Mutating an antibody Fv against a Neiella TusA family protein

The binder covers a stretch of beta strands on its target, a TusA family sulfurtransferase from Neiella, along with part of a neighboring helix and the N-terminus. This surface mixes hydrophobic, polar and charged side chains. All structures and outcomes here are a model's predictions, unverified by experiment.

Target sequence: MNPVLFNALHLVCPEFQIQMRRHLAKQPVGQLVHIQTKAPNAERDVRLYAAHSNHKVVACQKEQTVTHIMVKIGAS

Starting Fv: VH: EVQLVESGGGLVQPGGSLRLSCATSGYDFNIYKYHWVRQAPGKGLEWVASIRAETGVTNYNQRFKGRFTISLDKSKRTAYLQMNSLRAEDTAVYYCASSDITPFDYWGQGTLVTVSS VL: DIQMTQSPSSLSASVGDRVTITCRASQSVTYEDSHYLHWYQQKPGKAPKVLISYADILESGVPSRFSGSGSGTDFTLTISSLQPEDFATYYCQHTYTTPPTFGQGTKVEIK

Folding the sequences together gives this model.
């Protein structure tokens, strides 16, 4: 399944966490979601949410000030 | 449908230059990194360079000693590889590929560069 | 740089055989539960095609007879029942650090 982009470059804490959780909750099971964010600690925050939500963080890569996170949506 | 199409290969003398093009379609150009990967006849795959479309951040394989430059034109959704001071050992099929985060998800069919007298 | 070593370099097998290819990285390519190790298939005269990403995620359209496993430095690609169309060269690749590097390839020939 092709990734869908969640462009969160303009979101800061706590709005990033709120919108990230809402966006991921709407995705079908098995969907890959590419998150782009400048939020500090984004990898940790997404990994914590994913652990509680049956999602899997399959990759994270930081390029300059942007963090790229790939999440696979799991069943609840 | 996602497509990457390389062009610009051909026969060139040692010391010459070529510019390869990689025209892309079927996805959002700005979310991807673009890579050049080469394969000498009968040999394995060798990564050459990459550029992140959104940020312009580049990385290069040190083996090429600054002879190759990767660039892009967002308006044409095209990536380029400028190759200078070509040598016989640069003879290879040159592929362009794109990655979302890390695996090279999409590949073109390649363009052959032959460096020979 | 991280070196990727595949084993075997080549193999010959019959249709229906189980085939296993291994890939060893000179240092870990795993962070947390994320494995930055990918498998590609290349048929003669064609571009490589990603089969498995992040060690064990089967790409869309890839037959279920292909599977991947492993973590850290040691990874395995398995073809559970080899088919004639699986004649190809297989490459592992890490994308954990720059430069990304490929294994030397494993050529699979059908008897």
């Amino acid at each position: 399944m092709n990734p869908v982009l969640f462009n969160a470059l303009h979101l800061v804490c706590p709005e990033f966490q709120i919108q990230m959780r809402r966006h991921l909750a709407k995705q079908p099971v098995g969907q890959l979601v590419h998150i782009q964010t400048k939020a500090p600690n984004a990898e940790r925050d997404v990994r914590l949410y994913a652990a509680h939500s049956n999602h899997k963080v399959v990759a994270c890569q930081k390029e300059q000030t942007v963090t790229h996170i790939m999440v696979k949506i799991g069943a609840s | 449908e996602v497509q990457l199409v390389e062009s610009g290969g051909g026969l060139v003398q040692p010391g010459g230059s070529l510019r390869l093009s990689c025209a892309t379609s079927g996805y959002d150009f700005n979310i991807y990194k673009y890579h050049w990967v080469r394969q000498a006849p009968g040999k394995g795959l060798e990564w050459v360079a990459s550029i992140r479309a959104e940020t312009g951040v580049t990385n290069y394989n040190q083996r090429f000693k600054g002879r190759f430059t990767i660039s892009l034109d967002k308006s044409k959704r095209t990536a380029y590889l400028q190759m200078n001071s070509l040598r016989a050992e640069d003879t290879a099929v040159y592929y362009c590929a794109s990655s979302d985060i890390t695996p090279f998800d999409y590949w073109g069919q390649g363009t052959l560069v032959t460096v020979s007298s | 740089d991280i070196q990727m070593t595949q084993s075997p370099s080549s193999l010959s097998a019959s249709v229906g055989d189980r085939v296993t290819i291994t890939c060893r990285a000179s240092q870990s390519v795993t962070y947390e539960d994320s494995h930055y190790l990918h498998w590609y298939q290349q048929k003669p005269g064609k571009a490589p095609k990603v089969l498995i990403s992040y060690a064990d995620i089967l790409e869309s359209g890839v037959p279920s007879r292909f599977s991947g496993s492993g973590s850290g430095t040691d990874f395995t690609l398995t073809i559970s029942s080899l088919q004639p169309e699986d004649f190809a060269t297989y490459y592992c690749q890490h994308t954990y650090t720059t430069p990304p590097t490929f294994g030397q390839g494993t050529k699979v020939e059908i008897k």

The prefixes H: and L: mark the binder's heavy and light chains, and residues without a prefix belong to the target. Numbering is sequential along each chain. The starting Fv is the first running best.

Mutant 1. H:Lys33 to Gln in CDR-H1 comes with H:Arg52 to Gln in CDR-H2. Both original residues form salt bridges with Glu63, and H:Arg52 also rests against His68. Compared with the running best, the predicted binding outcome is a loss. The model cannot place this mutant reliably on the target. Removing both positive partners of Glu63 at once is a plausible cause, though the two effects cannot be separated.

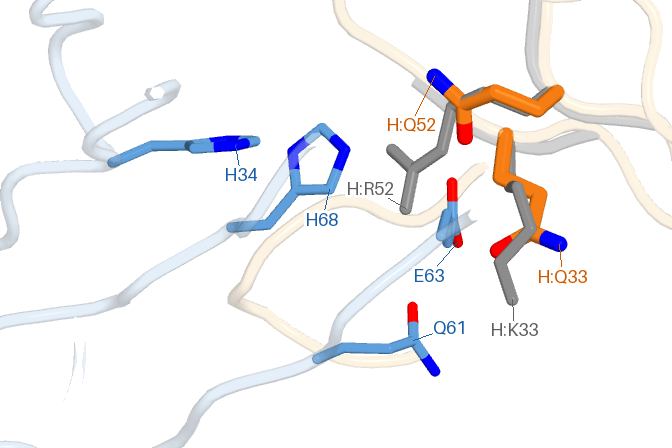
H:Lys33 to Gln and H:Arg52 to Gln on the earlier pose near Glu63 and His68, with old side chains gray, new ones orange and target residues blue. In every panel, a dashed line is a polar contact in that particular model; the text counts only contacts that most of the models share.

Mutant 2. H:Lys33 to Arg changes one of the salt-bridge partners of Glu63. The model says this greatly strengthens the interface, and the mutant becomes the running best. H:Arg33 keeps the bridge while the pose shifts. H:Thr55 now meets Gln64, H:Ile101 meets Ala59 and L:Tyr31 meets Arg47, whereas H:Ile31 leaves Leu5 and H:Asp100 loses its Pro3 contact and His34 hydrogen bond. Arginine's longer reach and broad guanidinium group may hold the carboxylate from a better overall position.

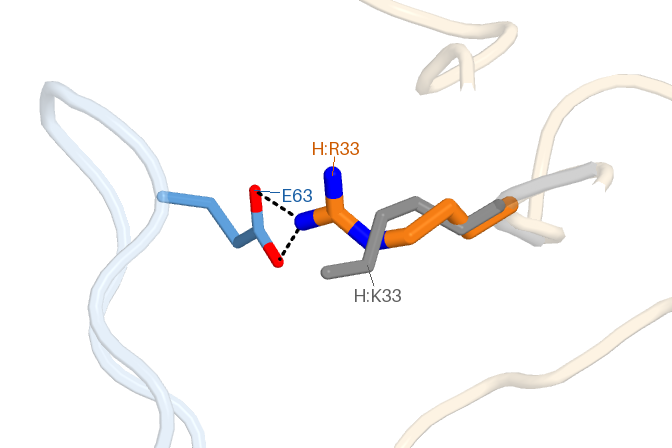
H:Lys33 to Arg beside Glu63, with the old binder laid onto the new pose.

Mutant 3. H:Arg52 to Thr is paired with L:Tyr36 to Met in CDR-L1. The arginine only grazes Glu63 and His68, while the tyrosine lies against Ala59 and hydrogen-bonds to the Cys60 backbone. Per the model, the pair probably impairs recognition severely. No dependable pose emerges. Methionine lacks the ring and hydroxyl that engage this strand, which may explain the loss, but the threonine could also contribute.

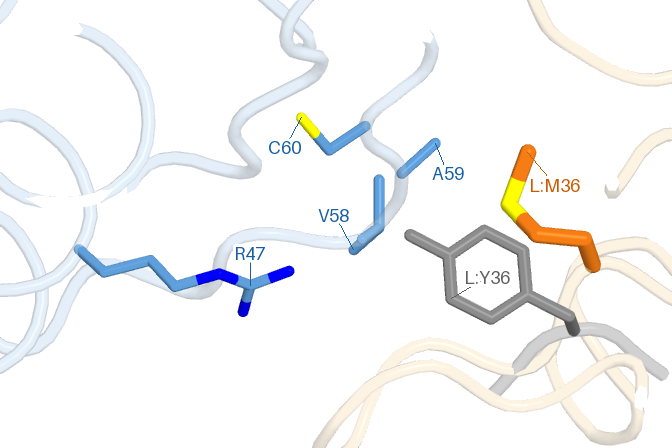
L:Tyr36 to Met near Val58, Ala59 and Cys60.

Mutant 4. L:Asp33 to Tyr and L:Ser34 to Glu alter neighbors in CDR-L1. The aspartate touches Lys56, and the serine hydrogen-bonds to Arg47 and the backbone of Val57 and Val58. Incorporating both is expected to reduce affinity sharply. The bound arrangement is too uncertain to assign contacts. Two larger side chains may not fit where the loop runs so close to the target's backbone.

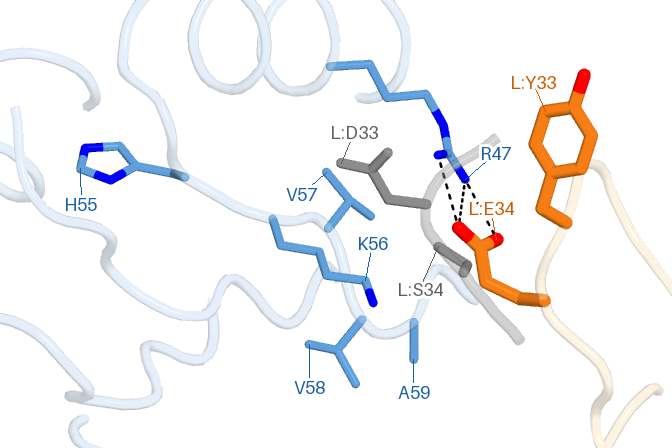
L:Asp33 to Tyr and L:Ser34 to Glu near Arg47, Lys56, Val57 and Val58.

Mutant 5. H:Asp100 to Gly and H:Thr102 to Phe both fall in CDR-H3, where the aspartate brushes Gln61 and the threonine contacts Met1. Against the running best, the computed binding outcome is a gain, and both mutations carry forward. H:Gly100 still skims Gln61, and H:Phe102 settles against Pro3 and Met70, while H:Ile101 loses Ala59 and Ile69. Covering nonpolar surface with an aromatic ring is a reasonable explanation, although glycine's flexibility may matter too.

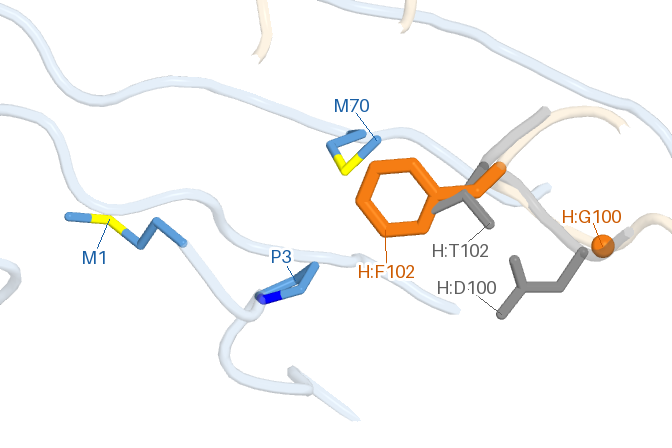
H:Asp100 to Gly and H:Thr102 to Phe with Met1, Pro3 and Met70.

Mutant 6. H:Glu54 to Ser shortens a CDR-H2 residue that makes only glancing contact with Gln64. The model says the interface is about as strong as before, so the running best stands. Serine touches Gln64 just as lightly, suggesting that neither side chain offers much direct contact in this pose.

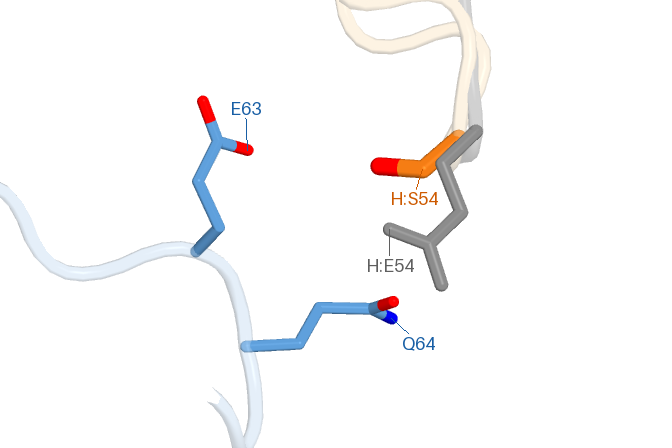
H:Glu54 to Ser near Glu63 and Gln64.

Mutant 7. H:Pro103 to Leu replaces a CDR-H3 residue with no lasting target contact. Per the model, this probably enhances recognition, and it joins the running best. The leucine itself only brushes Met1. Elsewhere, H:Tyr32 gains packing and a hydrogen bond with Glu63, H:Ile101 trades His34 for Gln61, and packing is lost between H:Arg52 and Glu63 and between H:Thr55 and Gln64. The benefit seems indirect, perhaps because releasing proline's backbone constraint lets the loop settle differently.

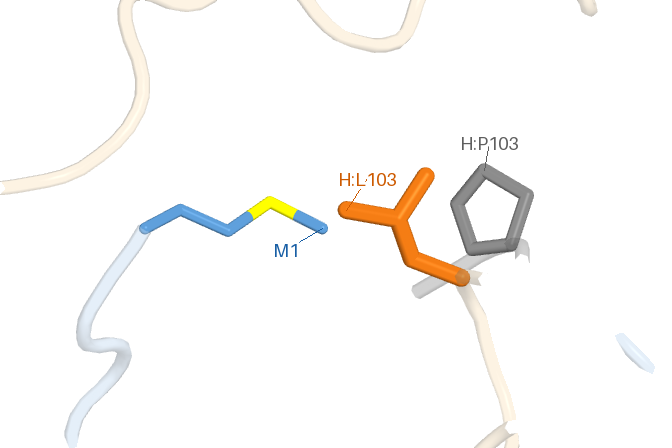
H:Pro103 to Leu beside Met1.

Mutant 8. L:Glu32 to Tyr changes a CDR-L1 residue that just reaches Arg47 on the helix. Incorporating it is predicted to leave affinity about the same, and it is not kept. The tyrosine lies against Arg47, but H:Tyr32 loses its hydrogen bond to Glu63 and L:Asp33 its packing against Val57. The gain and losses may cancel.

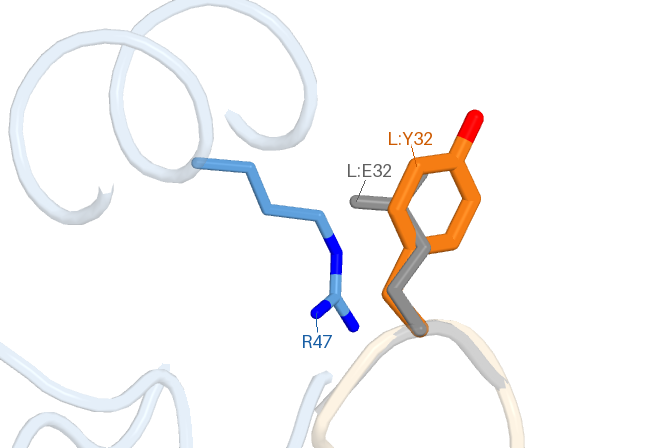
L:Glu32 to Tyr beside Arg47.

Mutant 9. H:Glu54 to Ser is applied to the current running best, in which the glutamate has no persistent target contact. The predicted binding outcome is a large loss. Serine makes no stable contact either. H:Tyr32 lets go of Glu63 and H:Ile101 moves from Gln61 back to His34, while H:Arg52 gains packing with Glu63 and H:Val57 with Gln64. This reverses much of the rearrangement in mutant 7, but the contacts do not explain why a mutation tolerated in mutant 6 costs so much here.

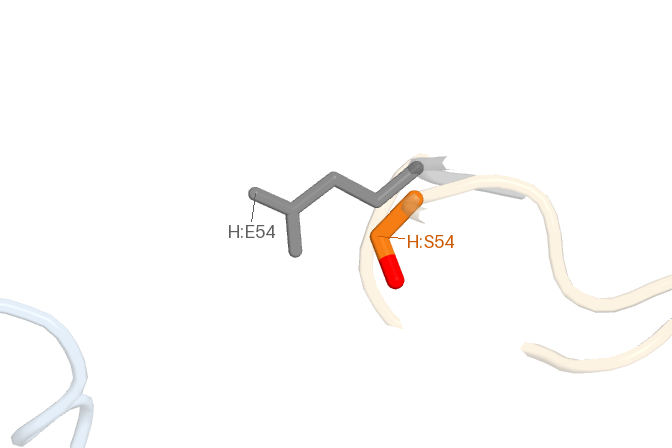
H:Glu54 to Ser, with the old binder laid onto the new pose and no target residue near enough to draw.

Mutant 10. L:Asp33 to Ser replaces a residue that now forms a salt bridge with Arg47, touches Lys56 and Val57, and hydrogen-bonds to the Val57 backbone. The model says this weakens the interface. Serine retains only the backbone bond. H:Tyr32 also loses Glu63 and L:Glu59 its hydrogen bond to Met1, although H:Arg52 and H:Phe102 gain some packing. A negative charge probably suits this spot beside the basic Arg47 and Lys56.

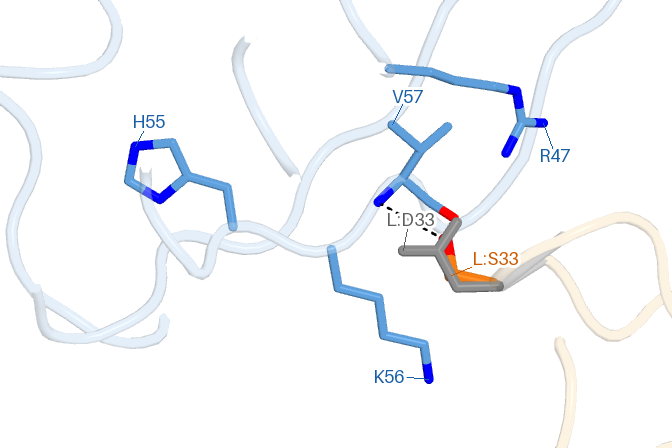
L:Asp33 to Ser among Arg47, Lys56 and Val57.

Mutant 11. H:Arg52 to Val replaces a side chain that is currently salt-bridged to Glu63. Per the model, recognition probably stays intact, and the running best is unchanged. Valine makes no sustained contact with the target. This bridge appears dispensable, presumably because H:Arg33 already pairs with the same carboxylate.

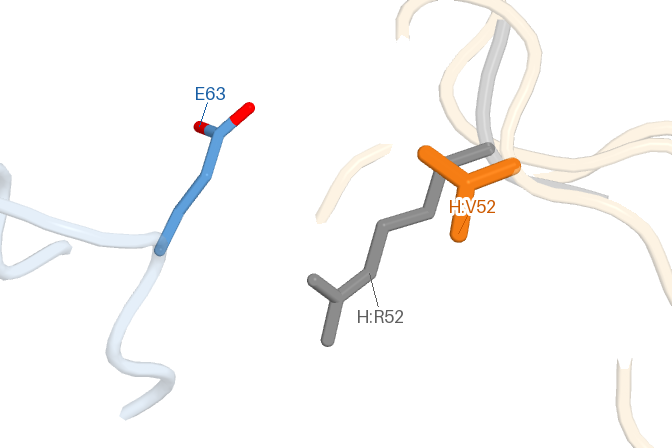
H:Arg52 to Val beside Glu63.

Mutant 12. H:Arg33 to Lys restores the starting residue where arginine forms a salt bridge with Glu63. Incorporating it is expected to reduce affinity. Lysine has no consistent hold on the target here, and H:Tyr32 loses Glu63 as well, though H:Thr55 regains Gln64. Together with mutant 2, this suggests that arginine's length and hydrogen-bonding geometry matter beyond its charge.

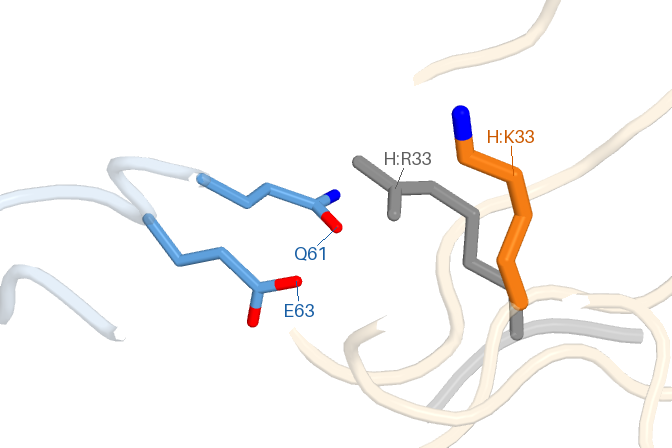
H:Arg33 to Lys near Gln61 and Glu63.

Mutant 13. H:Arg52 to Asn comes with H:Phe104 to Trp in CDR-H3. The arginine bridges to Glu63, while the phenylalanine has no regular target contact. Relative to the running best, the modelled binding outcome is a gain, and both mutations are kept. H:Asn52 hydrogen-bonds to Glu63, and H:Trp104 stays off the target. H:Thr55 picks up Gln64 and H:Ile101 picks up Glu63, while H:Tyr32 loses its hydrogen bond there. A compact amide may fit well beside Glu63, and tryptophan may brace the loop from within, but neither is tested alone.

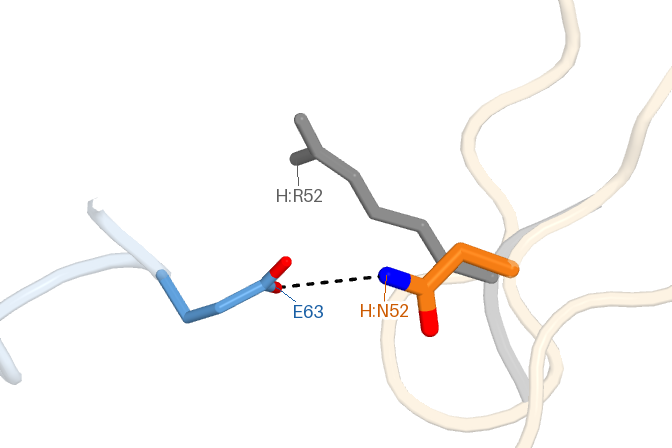
H:Arg52 to Asn beside Glu63.

Mutant 14. H:Phe102 to Leu is combined with L:Glu59 to Asp in CDR-L2. The phenylalanine now nestles among His34, Ala59, His68, Ile69 and Met70, and the glutamate touches Met1 and hydrogen-bonds to its backbone. The model says the pair weakens the interface. Leucine no longer reaches Ala59 or Ile69, and aspartate loses Met1. L:Tyr54 shifts from Met1 to Met70, and L:Asp33 loses its packing with Val57. Both replacements may be too small for their sites, though their shares of the loss are unknown.

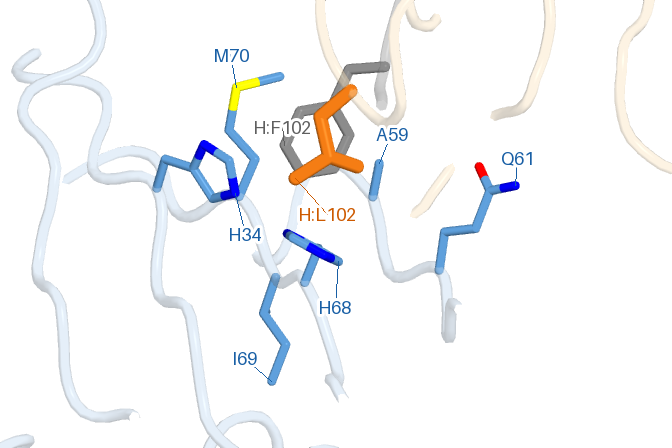
H:Phe102 to Leu among His34, Ala59, His68, Ile69 and Met70.

Mutant 15. H:Arg33 to Pro accompanies L:Ser60 to Arg in CDR-L2. The original arginine pairs with Glu63, and the serine lightly touches Met1 and Asn2. Per the model, these mutations probably impair recognition. Proline does not engage the target, and L:Arg60 merely grazes Met1. Glu63 loses its contact with H:Ile101 and ends up near the like charge of H:Glu54. Losing the salt bridge is a likely contributor, in line with mutant 12, but an effect of L:Arg60 cannot be excluded.

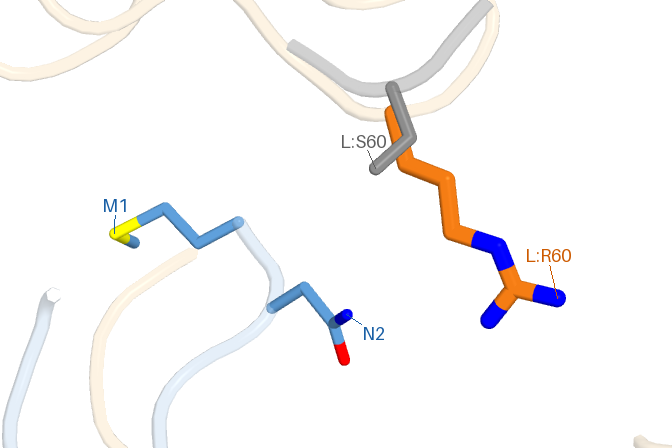
L:Ser60 to Arg near Met1 and Asn2.

Mutant 16. L:Tyr36 to Trp enlarges the ring that rests on Ala59, where tyrosine also hydrogen-bonds to the Cys60 backbone. Incorporating it is predicted to lower affinity. Tryptophan touches both residues but makes no such bond, and L:Asp33 loses its salt bridge to Arg47. Extra aromatic surface apparently cannot replace a well-placed hydroxyl, and the bulk may disturb the loop.

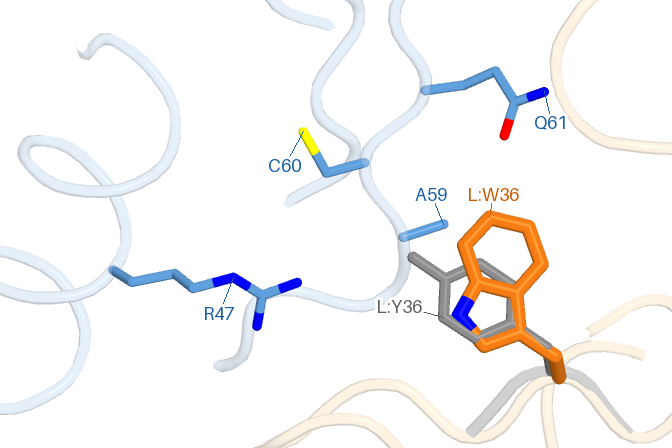
L:Tyr36 to Trp near Arg47, Ala59 and Cys60.

Mutant 17. H:Thr55 to Ser removes a methyl group from a CDR-H2 residue lying against Gln64. Compared with the running best, the computed binding outcome is a wash, and threonine stays. Serine only just reaches Gln64, so close packing on this loop residue seems to matter little.

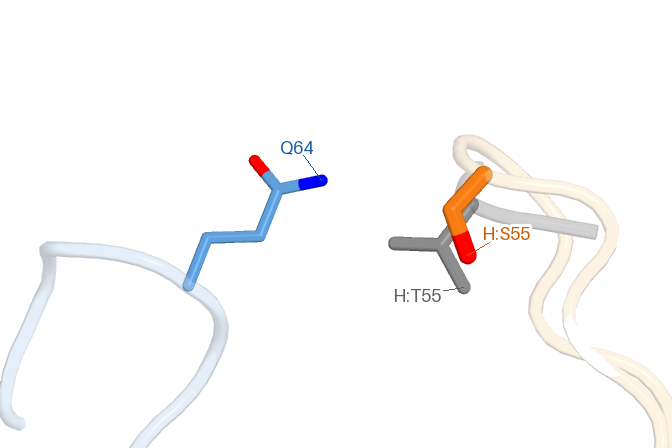
H:Thr55 to Ser beside Gln64.

The overall best is mutant 13, which is predicted to bind far better than the starting Fv and has a confidently modelled interface. It carries H:Lys33 to Arg, H:Arg52 to Asn, H:Asp100 to Gly, H:Thr102 to Phe, H:Pro103 to Leu and H:Phe104 to Trp, with the light chain unchanged.

Final Fv: VH: EVQLVESGGGLVQPGGSLRLSCATSGYDFNIYRYHWVRQAPGKGLEWVASINAETGVTNYNQRFKGRFTISLDKSKRTAYLQMNSLRAEDTAVYYCASSGIFLWDYWGQGTLVTVSS VL: DIQMTQSPSSLSASVGDRVTITCRASQSVTYEDSHYLHWYQQKPGKAPKVLISYADILESGVPSRFSGSGSGTDFTLTISSLQPEDFATYYCQHTYTTPPTFGQGTKVEIK

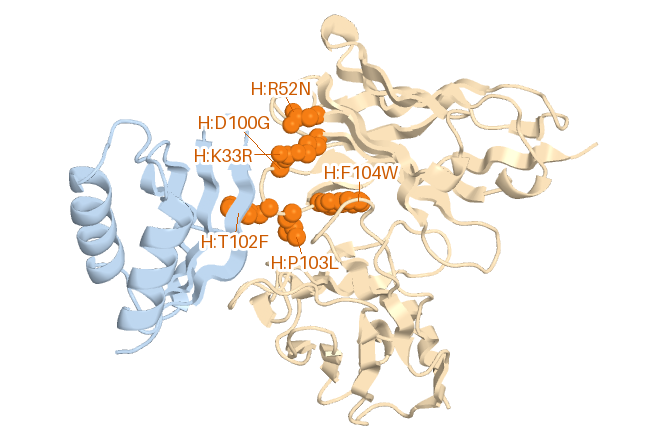
The final complex, with the target pale blue, the binder pale orange and side chains that differ from the start as orange spheres.

On the heavy chain, the predictions favor arginine at H:33 to pair with Glu63, the clearest single preference. With it in place, H:52 needs no charge, and a hydrogen-bonding asparagine serves in the best design. The strand surface around His34, His68 and Met70 appears to suit large hydrophobic side chains, supplied by H:Ile101 and H:Phe102. Leucine is favored over proline at H:103 despite little direct contact. The evidence for H:Gly100 with H:Phe102, and for H:Asn52 with H:Trp104, applies to those pairs.

On the light chain, the predictions favor keeping the polar contacts along the target's backbone: a short acidic residue at L:33 beside Arg47 and Val57, tyrosine at L:36 for Cys60 and, less certainly, serine at L:34 and glutamate at L:59. L:Glu32 and L:Asp56 add salt bridges to Arg44 and Lys56, while L:Tyr54 and L:Ile57 cover Val58.

The model tolerates tyrosine at L:32 and serine at H:55. It disfavors stripping Glu63 of its positive partners, adding bulk where CDR-L1 meets the strand, and shortening H:Phe102 and L:Glu59 together. H:Glu54 is best retained, since its replacement is predicted to be harmless in one background and very costly in another.